Student: An arginine juts from a helix at the centre of this site on RelE, an addiction module toxin from the Parcubacteria group. The binder is an antibody Fv.

Target: MLCAIKTKTFEKSLKKLKSSGQLKEAIKLDIERIINLLENEEKLPIEYRDHALTGDYIGQMECHIRGDLLLIYKIQKDQLVLVLVDIGTHSYLFG

Starting design: VH: QVQLVQSGAEVKKPGSSVKVSCKASGYTIRLYPIHWVRQAPGQGLEWIGYIYPGRGRIEYNQKFKDKATITADESTNTAYMELSSLRSEDTAVYYCARGEDGQDYWGQGTLVTVSS VL: DIQMTQSPSTLSASVGDRVTITCSASSSVDFLHWYQQKPGKAPKLLIYTVDNLNSGVPARFSGSGSGTEFTLTISSLQPDDFATYYCHQSDDLPFTFGQGTKVEVK

Predicted structure:
Amino acid sequence: MLCAIKTKTFEKSLKKLKSSGQLKEAIKLDIERIINLLENEEKLPIEYRDHALTGDYIGQMECHIRGDLLLIYKIQKDQLVLVLVDIGTHSYLFG
Amino acid sequence: QVQLVQSGAEVKKPGSSVKVSCKASGYTIRLYPIHWVRQAPGQGLEWIGYIYPGRGRIEYNQKFKDKATITADESTNTAYMELSSLRSEDTAVYYCARGEDGQDYWGQGTLVTVSS
Amino acid sequence: DIQMTQSPSTLSASVGDRVTITCSASSSVDFLHWYQQKPGKAPKLLIYTVDNLNSGVPARFSGSGSGTEFTLTISSLQPDDFATYYCHQSDDLPFTFGQGTKVEVK
């Protein structure tokens, strides 16, 4: 079982989603579901389309929360840590 | 295959309480939220609340905050809803359901009848 | 609370008819779902998030809309489709359902 750690970047981005009204309850539940599954080392349901990132982001994973909203994370298995790196739309994260 | 099986029908007197169970199989309840929904006879659907055991989250419709208590037991893979201080208007079918965005798995429902 | 209002409350139709049910929200909703319910049975999810057909649901069902106005359409009503239909929002707590639309034999 992994322990989730939130980066300062992730917290700032999440606060921005909340203040803009984009953090709907359905979205909160999806985020919590994804974190819970990852902490328990379960496979994400296919609809979350998780995959490894490349290039400057090698070692990080992305999954699709809903629509264009993405969660960026990485797993440090030797330390049993799930790092929540960032969250946002594709244009916000990579734009 | 995911399945939610609820406890049987209950007939209760006003002022008493009832605890409805919802046993999950095919997955671990720690991983997904479980919702409770009621339907009074001849009426529509009304959301009561959810519990998300793995995240330690419980949310209630304010209407039911003093009526319903939602709990879960991960060791038996079972969610519970207790209704207190029962009145005749609490007569309804109570459903448990899995999912946060469109519930695609539902229990069979538990009829709770409160008769004076 | 986001109030969900369905129209009509009751609809009489014949097999083969095109059936349209509307759902109006008191404020803008992104996460709207449709359920079918038959007497004595649990609701069955038909459409999730406005227009996504749930697994195992016949292609004659479709959803559309945005903002505060949403529609469930049955392109050619079948005998199995006589039931009550509910819309449901999961944008904000408390989650709320429409009052239901009963589709019955004409």

Tutor: Every structure and outcome here is computed, with no experiment behind it. HC and LC mark the antibody's heavy and light chains, each numbered sequentially, and unprefixed residues are the target's. That arginine is R33. Each design is compared with its parent, the best so far.

Student: What is the verdict on HC R57->K/HC E100->A?

Tutor: Detrimental, by prediction. In the parent, HC R57 lies against E32, and HC E100 against L29, D30 and R33. Alanine removes an acid near D30 but probably sacrifices packing too. No reliable pose emerges to confirm that.

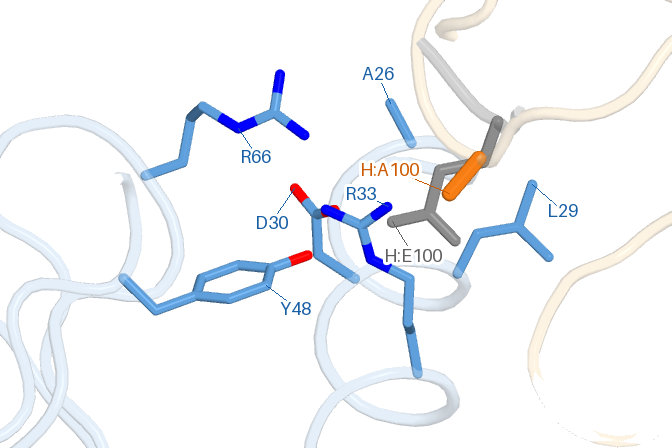
HC E100->A near L29, D30 and R33, with the old side chain gray, the new one orange and target residues blue. Only one of the repeated predictions is pictured each time, with dashes for its possible hydrogen bonds; only those that persist from model to model count as bonds in the text.

Student: Does HC Y32->W/LC F95->N gain or lose affinity?

Tutor: It loses much of its predicted affinity. The parent's HC Y32 rests on R33, and LC F95 on E25 and L29. Tryptophan may crowd the arginine, or asparagine leave the leucine uncovered, but the new arrangement is uncertain.

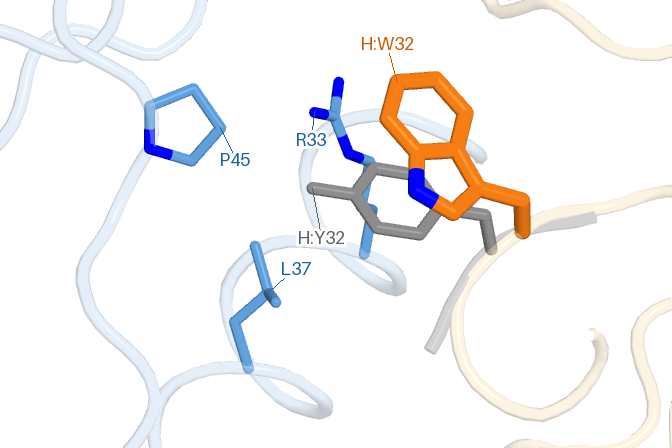
HC Y32->W beside R33, L37 and P45.

Student: Would HC Y32->S/LC F31->L improve, impair or maintain binding?

Tutor: It is expected to impair it. Two rings disappear, one from R33 and one from the patch of K24, A26, I27 and R66. Smaller side chains plausibly cover less, though there is no dependable pose to inspect.

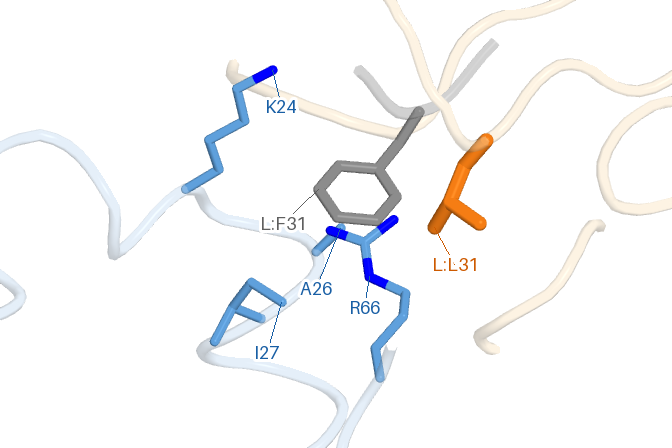
LC F31->L among K24, A26, I27 and R66.

Student: Your verdict on HC L31->F/HC G99->Y?

Tutor: Beneficial in the model, so this becomes the parent. HC F31 keeps leucine's contacts with L37, N40 and E42, and trades a backbone hydrogen bond to N36 for packing there. Neither residue at HC 99 touches the target steadily, and LC F95 leaves L29. The broader ring may fit better, but either change could be responsible.

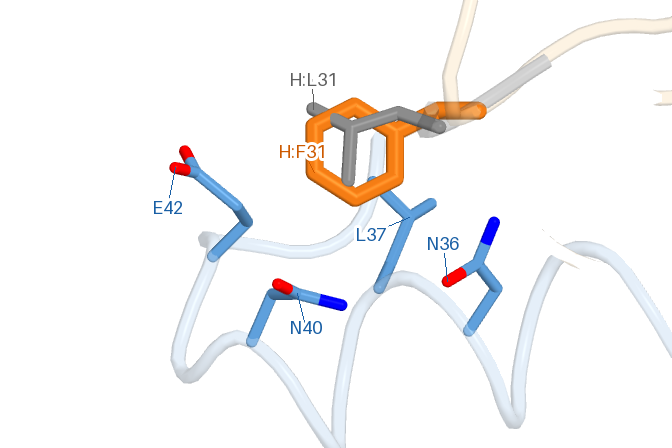
HC L31->F beside N36, L37, N40 and E42.

Student: Is affinity gained or lost with HC R30->D/LC L93->S?

Tutor: The predicted loss is large. HC 30 keeps its backbone bond to N36, but serine gives up leucine's contact with E25, and HC E59 now sits near that acid. Lost packing and repulsion may outweigh a new salt bridge from LC D30 to K24.

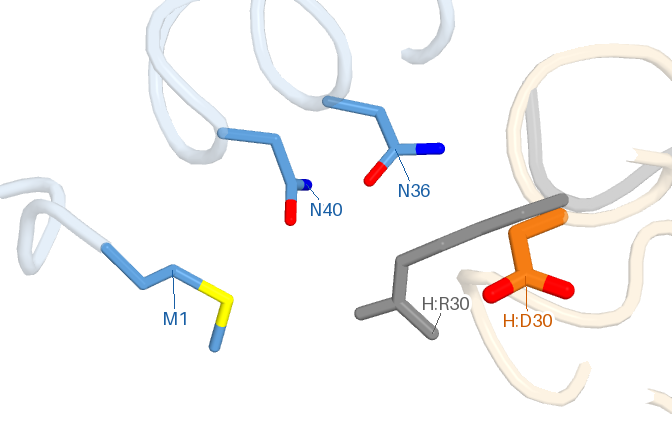
HC R30->D near M1, N36 and N40.

Student: What do you estimate for HC F31->W/HC Y50->Q?

Tutor: Modelled binding is severely impaired, with no trustworthy pose. The parent's HC Y50 hydrogen-bonds to E25 while covering L29, a double role glutamine may not fill. Tryptophan might also be too bulky beside L37.

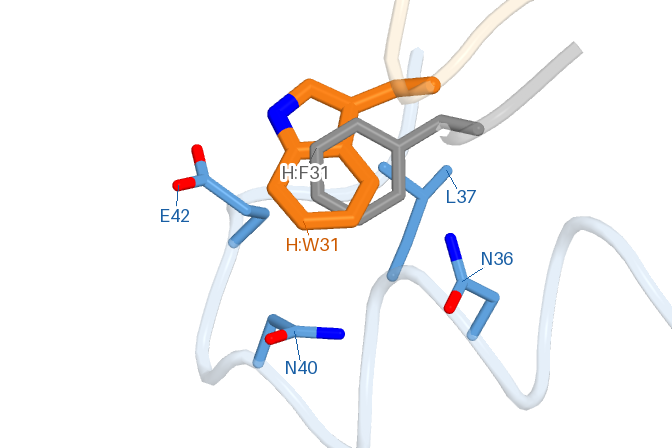
HC F31->W with N36, L37, N40 and E42.

Student: And the verdict on HC F31->V/HC E100->M?

Tutor: Detrimental, as computed. Valine reaches only L37, abandoning N36, N40 and E42. Methionine lies against L29 and R33 but forfeits the salt bridge HC E100 makes with R33 in this parent. Either loss could matter.

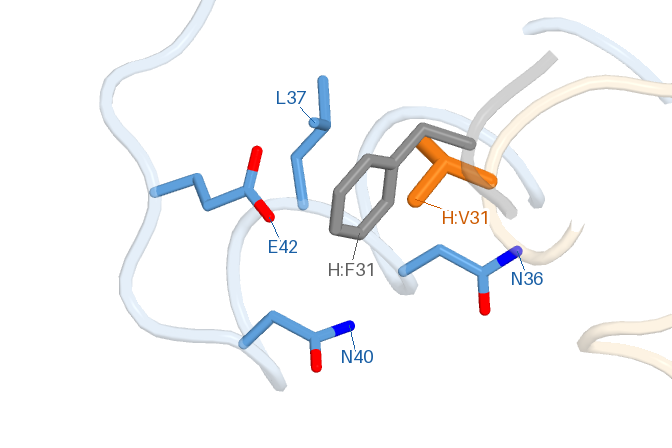
HC F31->V near N36, L37, N40 and E42.

Student: Does HC R55->S/HC D101->R lose or gain affinity?

Tutor: It gains predicted affinity, and both changes carry forward. HC D101 pairs with R66 but sits near the acidic D30. Arginine pairs with D30 instead, reaches E47 and Y48, and hydrogen-bonds to the I65 backbone. That reach seems to offset both its like charge beside R66 and the loss of HC R55's bridge to E39, although serine, which only grazes E32, may contribute too.

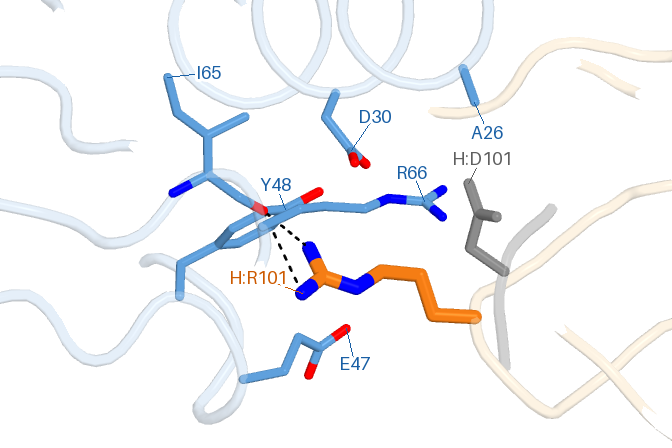
HC D101->R amid D30, E47, Y48, I65 and R66.

Student: Should HC R101->P/LC S90->L help, harm or preserve binding?

Tutor: Harm is predicted. Proline retains only the R66 contact, and HC Y50 loses its bond to E25. LC 90 still bonds to A26 backbone to backbone, so the missing arginine contacts are the likelier cause.

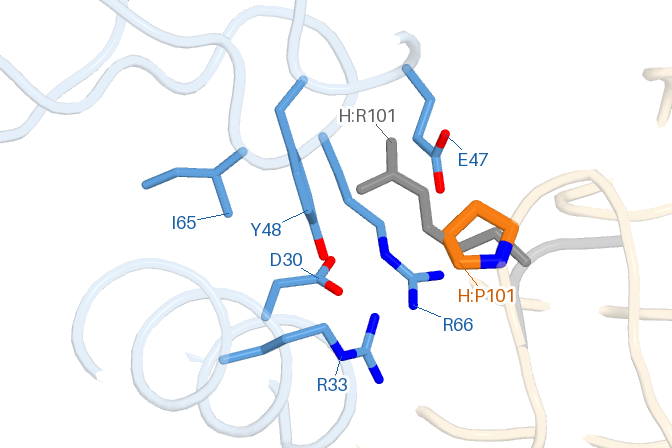
HC R101->P near D30, E47, Y48 and R66.

Student: How do you judge HC R57->F/LC L93->H?

Tutor: Strongly detrimental in the prediction. In this parent, HC R57 bridges to both E25 and E32, which uncharged phenylalanine cannot do, and LC L93 leans on E25. The variant has no convincing placement, so lost charge pairing is only a suspicion.

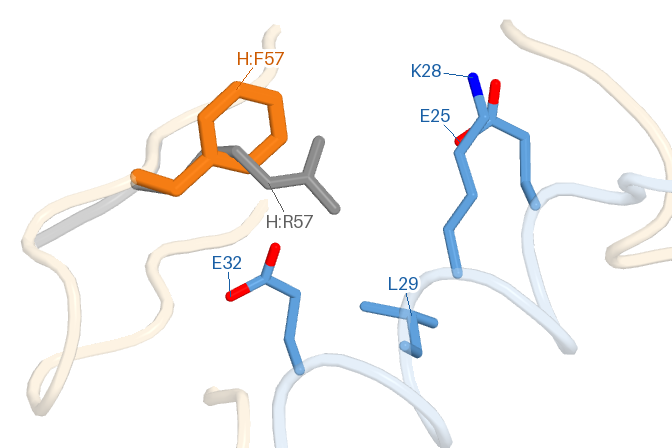
HC R57->F beside E25, K28, L29 and E32.

Student: Does affinity rise or fall with HC R30->K/HC F31->L?

Tutor: Computed affinity falls. Lysine adds a hydrogen bond to N40. Leucine still touches L37, N40 and E42, but loses the ring's packing on N36, and its backbone bond shifts from R33 to N36. This fits a preference for phenylalanine, though other contacts are gained and the explanation is incomplete.

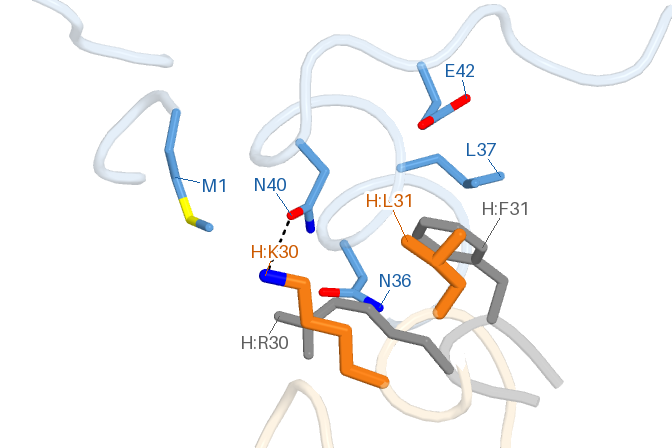
HC R30->K/HC F31->L with N36, L37, N40 and E42.

Student: What is your estimate for HC G54->S/LC F31->W?

Tutor: Binding is predicted to suffer badly. Serine hydrogen-bonds to N36, which glycine hardly meets, but HC R30 loses its backbone bond there. Tryptophan holds K24, I27 and R66 while losing A26. Either enlargement may disturb a close fit.

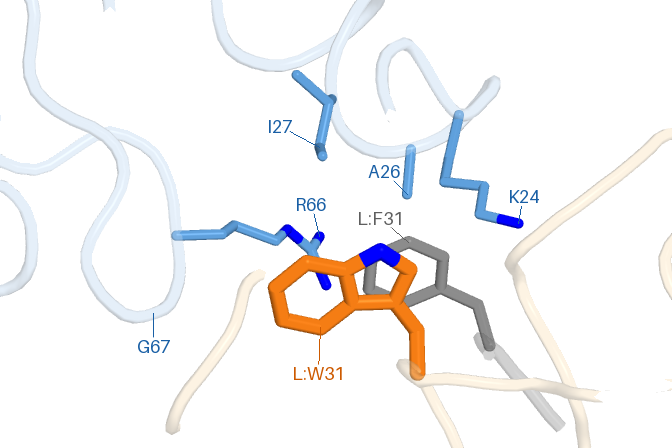
LC F31->W among K24, A26, I27 and R66.

Student: The verdict on LC D30->E/LC F31->W?

Tutor: Strongly detrimental as modelled, with no settled pose. The parent's LC D30 only brushes K24, whereas LC F31 covers a whole patch. Both designs with this tryptophan fare badly, which implicates it without isolating it.

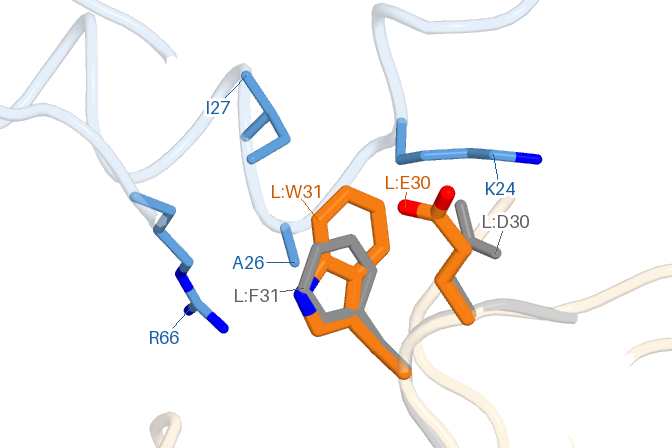
LC D30->E/LC F31->W laid onto the parent's pose, near K24, A26, I27 and R66.

Student: Does HC Y32->R/LC D91->N gain or lose affinity?

Tutor: It loses heavily, by prediction. Arginine puts a positive charge where tyrosine touches and hydrogen-bonds to R33, and asparagine cannot keep LC D91's salt bridge to K24. Both look electrostatically unfavorable, but the new contacts are unresolved.

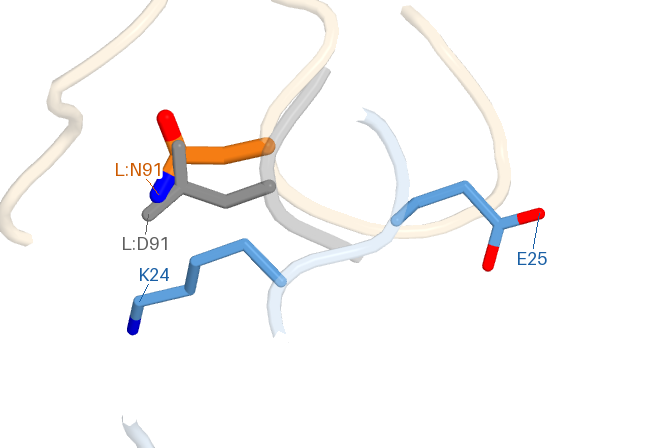
LC D91->N beside K24 and E25.

Student: Would HC Q103->F/LC V29->L improve, impair or maintain binding?

Tutor: It improves modelled binding and becomes the parent. Neither position steadily touches the target, before or after. Elsewhere, HC Y99 settles on L29 and LC D30 bridges to K24, while HC P33 leaves L29 and HC R101 loses its I65 bond. The loops may be repositioned, but the contacts offer no clear cause.

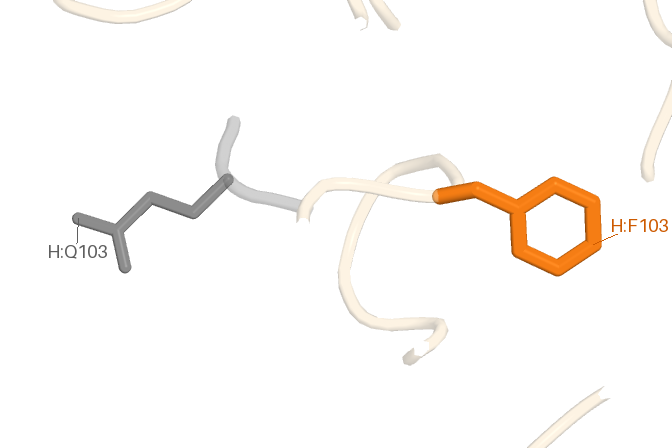
HC Q103->F, with the earlier binder laid onto the new pose and no target residue close enough to draw.

Student: What is the verdict on HC F31->Q/LC L93->H?

Tutor: Strongly detrimental, as computed. Glutamine hydrogen-bonds to E42 but gives up the ring's packing and the backbone bond to R33. Histidine still touches E25, yet HC Y50 loses its bond there and the acidic LC D92 comes close. One polar bond seems a poor trade for broad packing, though histidine may share the blame.

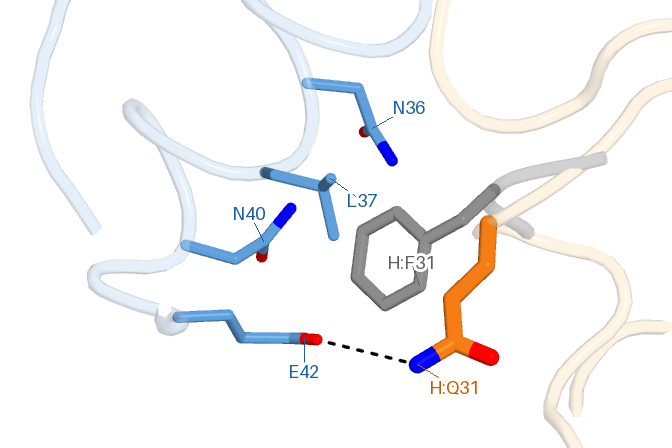
HC F31->Q beside N36, L37, N40 and E42.

Student: Which design is best overall?

Tutor: The one carrying HC L31->F/HC R55->S/HC G99->Y/HC D101->R/HC Q103->F/LC V29->L, predicted to bind far better than the start.

Its sequence: VH: QVQLVQSGAEVKKPGSSVKVSCKASGYTIRFYPIHWVRQAPGQGLEWIGYIYPGSGRIEYNQKFKDKATITADESTNTAYMELSSLRSEDTAVYYCARYERGFDYWGQGTLVTVSS VL: DIQMTQSPSTLSASVGDRVTITCSASSSLDFLHWYQQKPGKAPKLLIYTVDNLNSGVPARFSGSGSGTEFTLTISSLQPDDFATYYCHQSDDLPFTFGQGTKVEVK

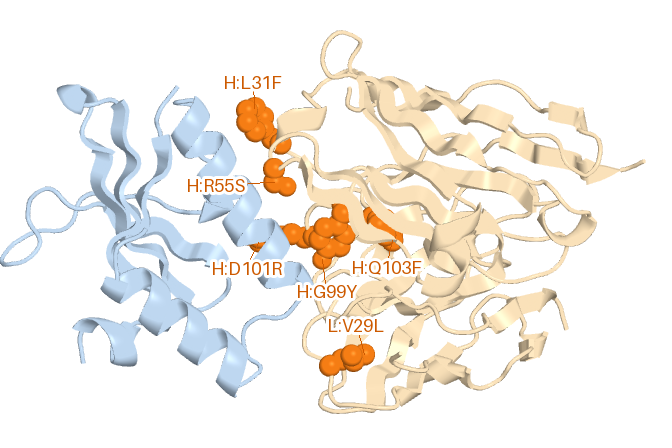
The final complex, target pale blue and binder pale orange, with side chains that differ from the start as orange spheres.

Student: So what does this target want from a binder?

Tutor: The changes come in pairs, so single preferences are inferences. The predictions favor aromatic cover along the helix: phenylalanine at HC 31 over N36 and L37, phenylalanine at LC 31 over A26 and I27, and tyrosines at HC 32, HC 50 and HC 52 around L29 and R33. LC L93 and LC F95 cover E25.

They also favor matched charges, with HC R57 facing E32 and LC D91 facing K24, and a long arginine at HC 101 reaching toward E47. HC F103 and LC L29 may help indirectly.

They disfavor shrinking those phenylalanines or making them polar, tryptophan at HC 31, HC 32 or LC 31, serine or histidine at LC 93, and a positive charge at HC 32 beside R33.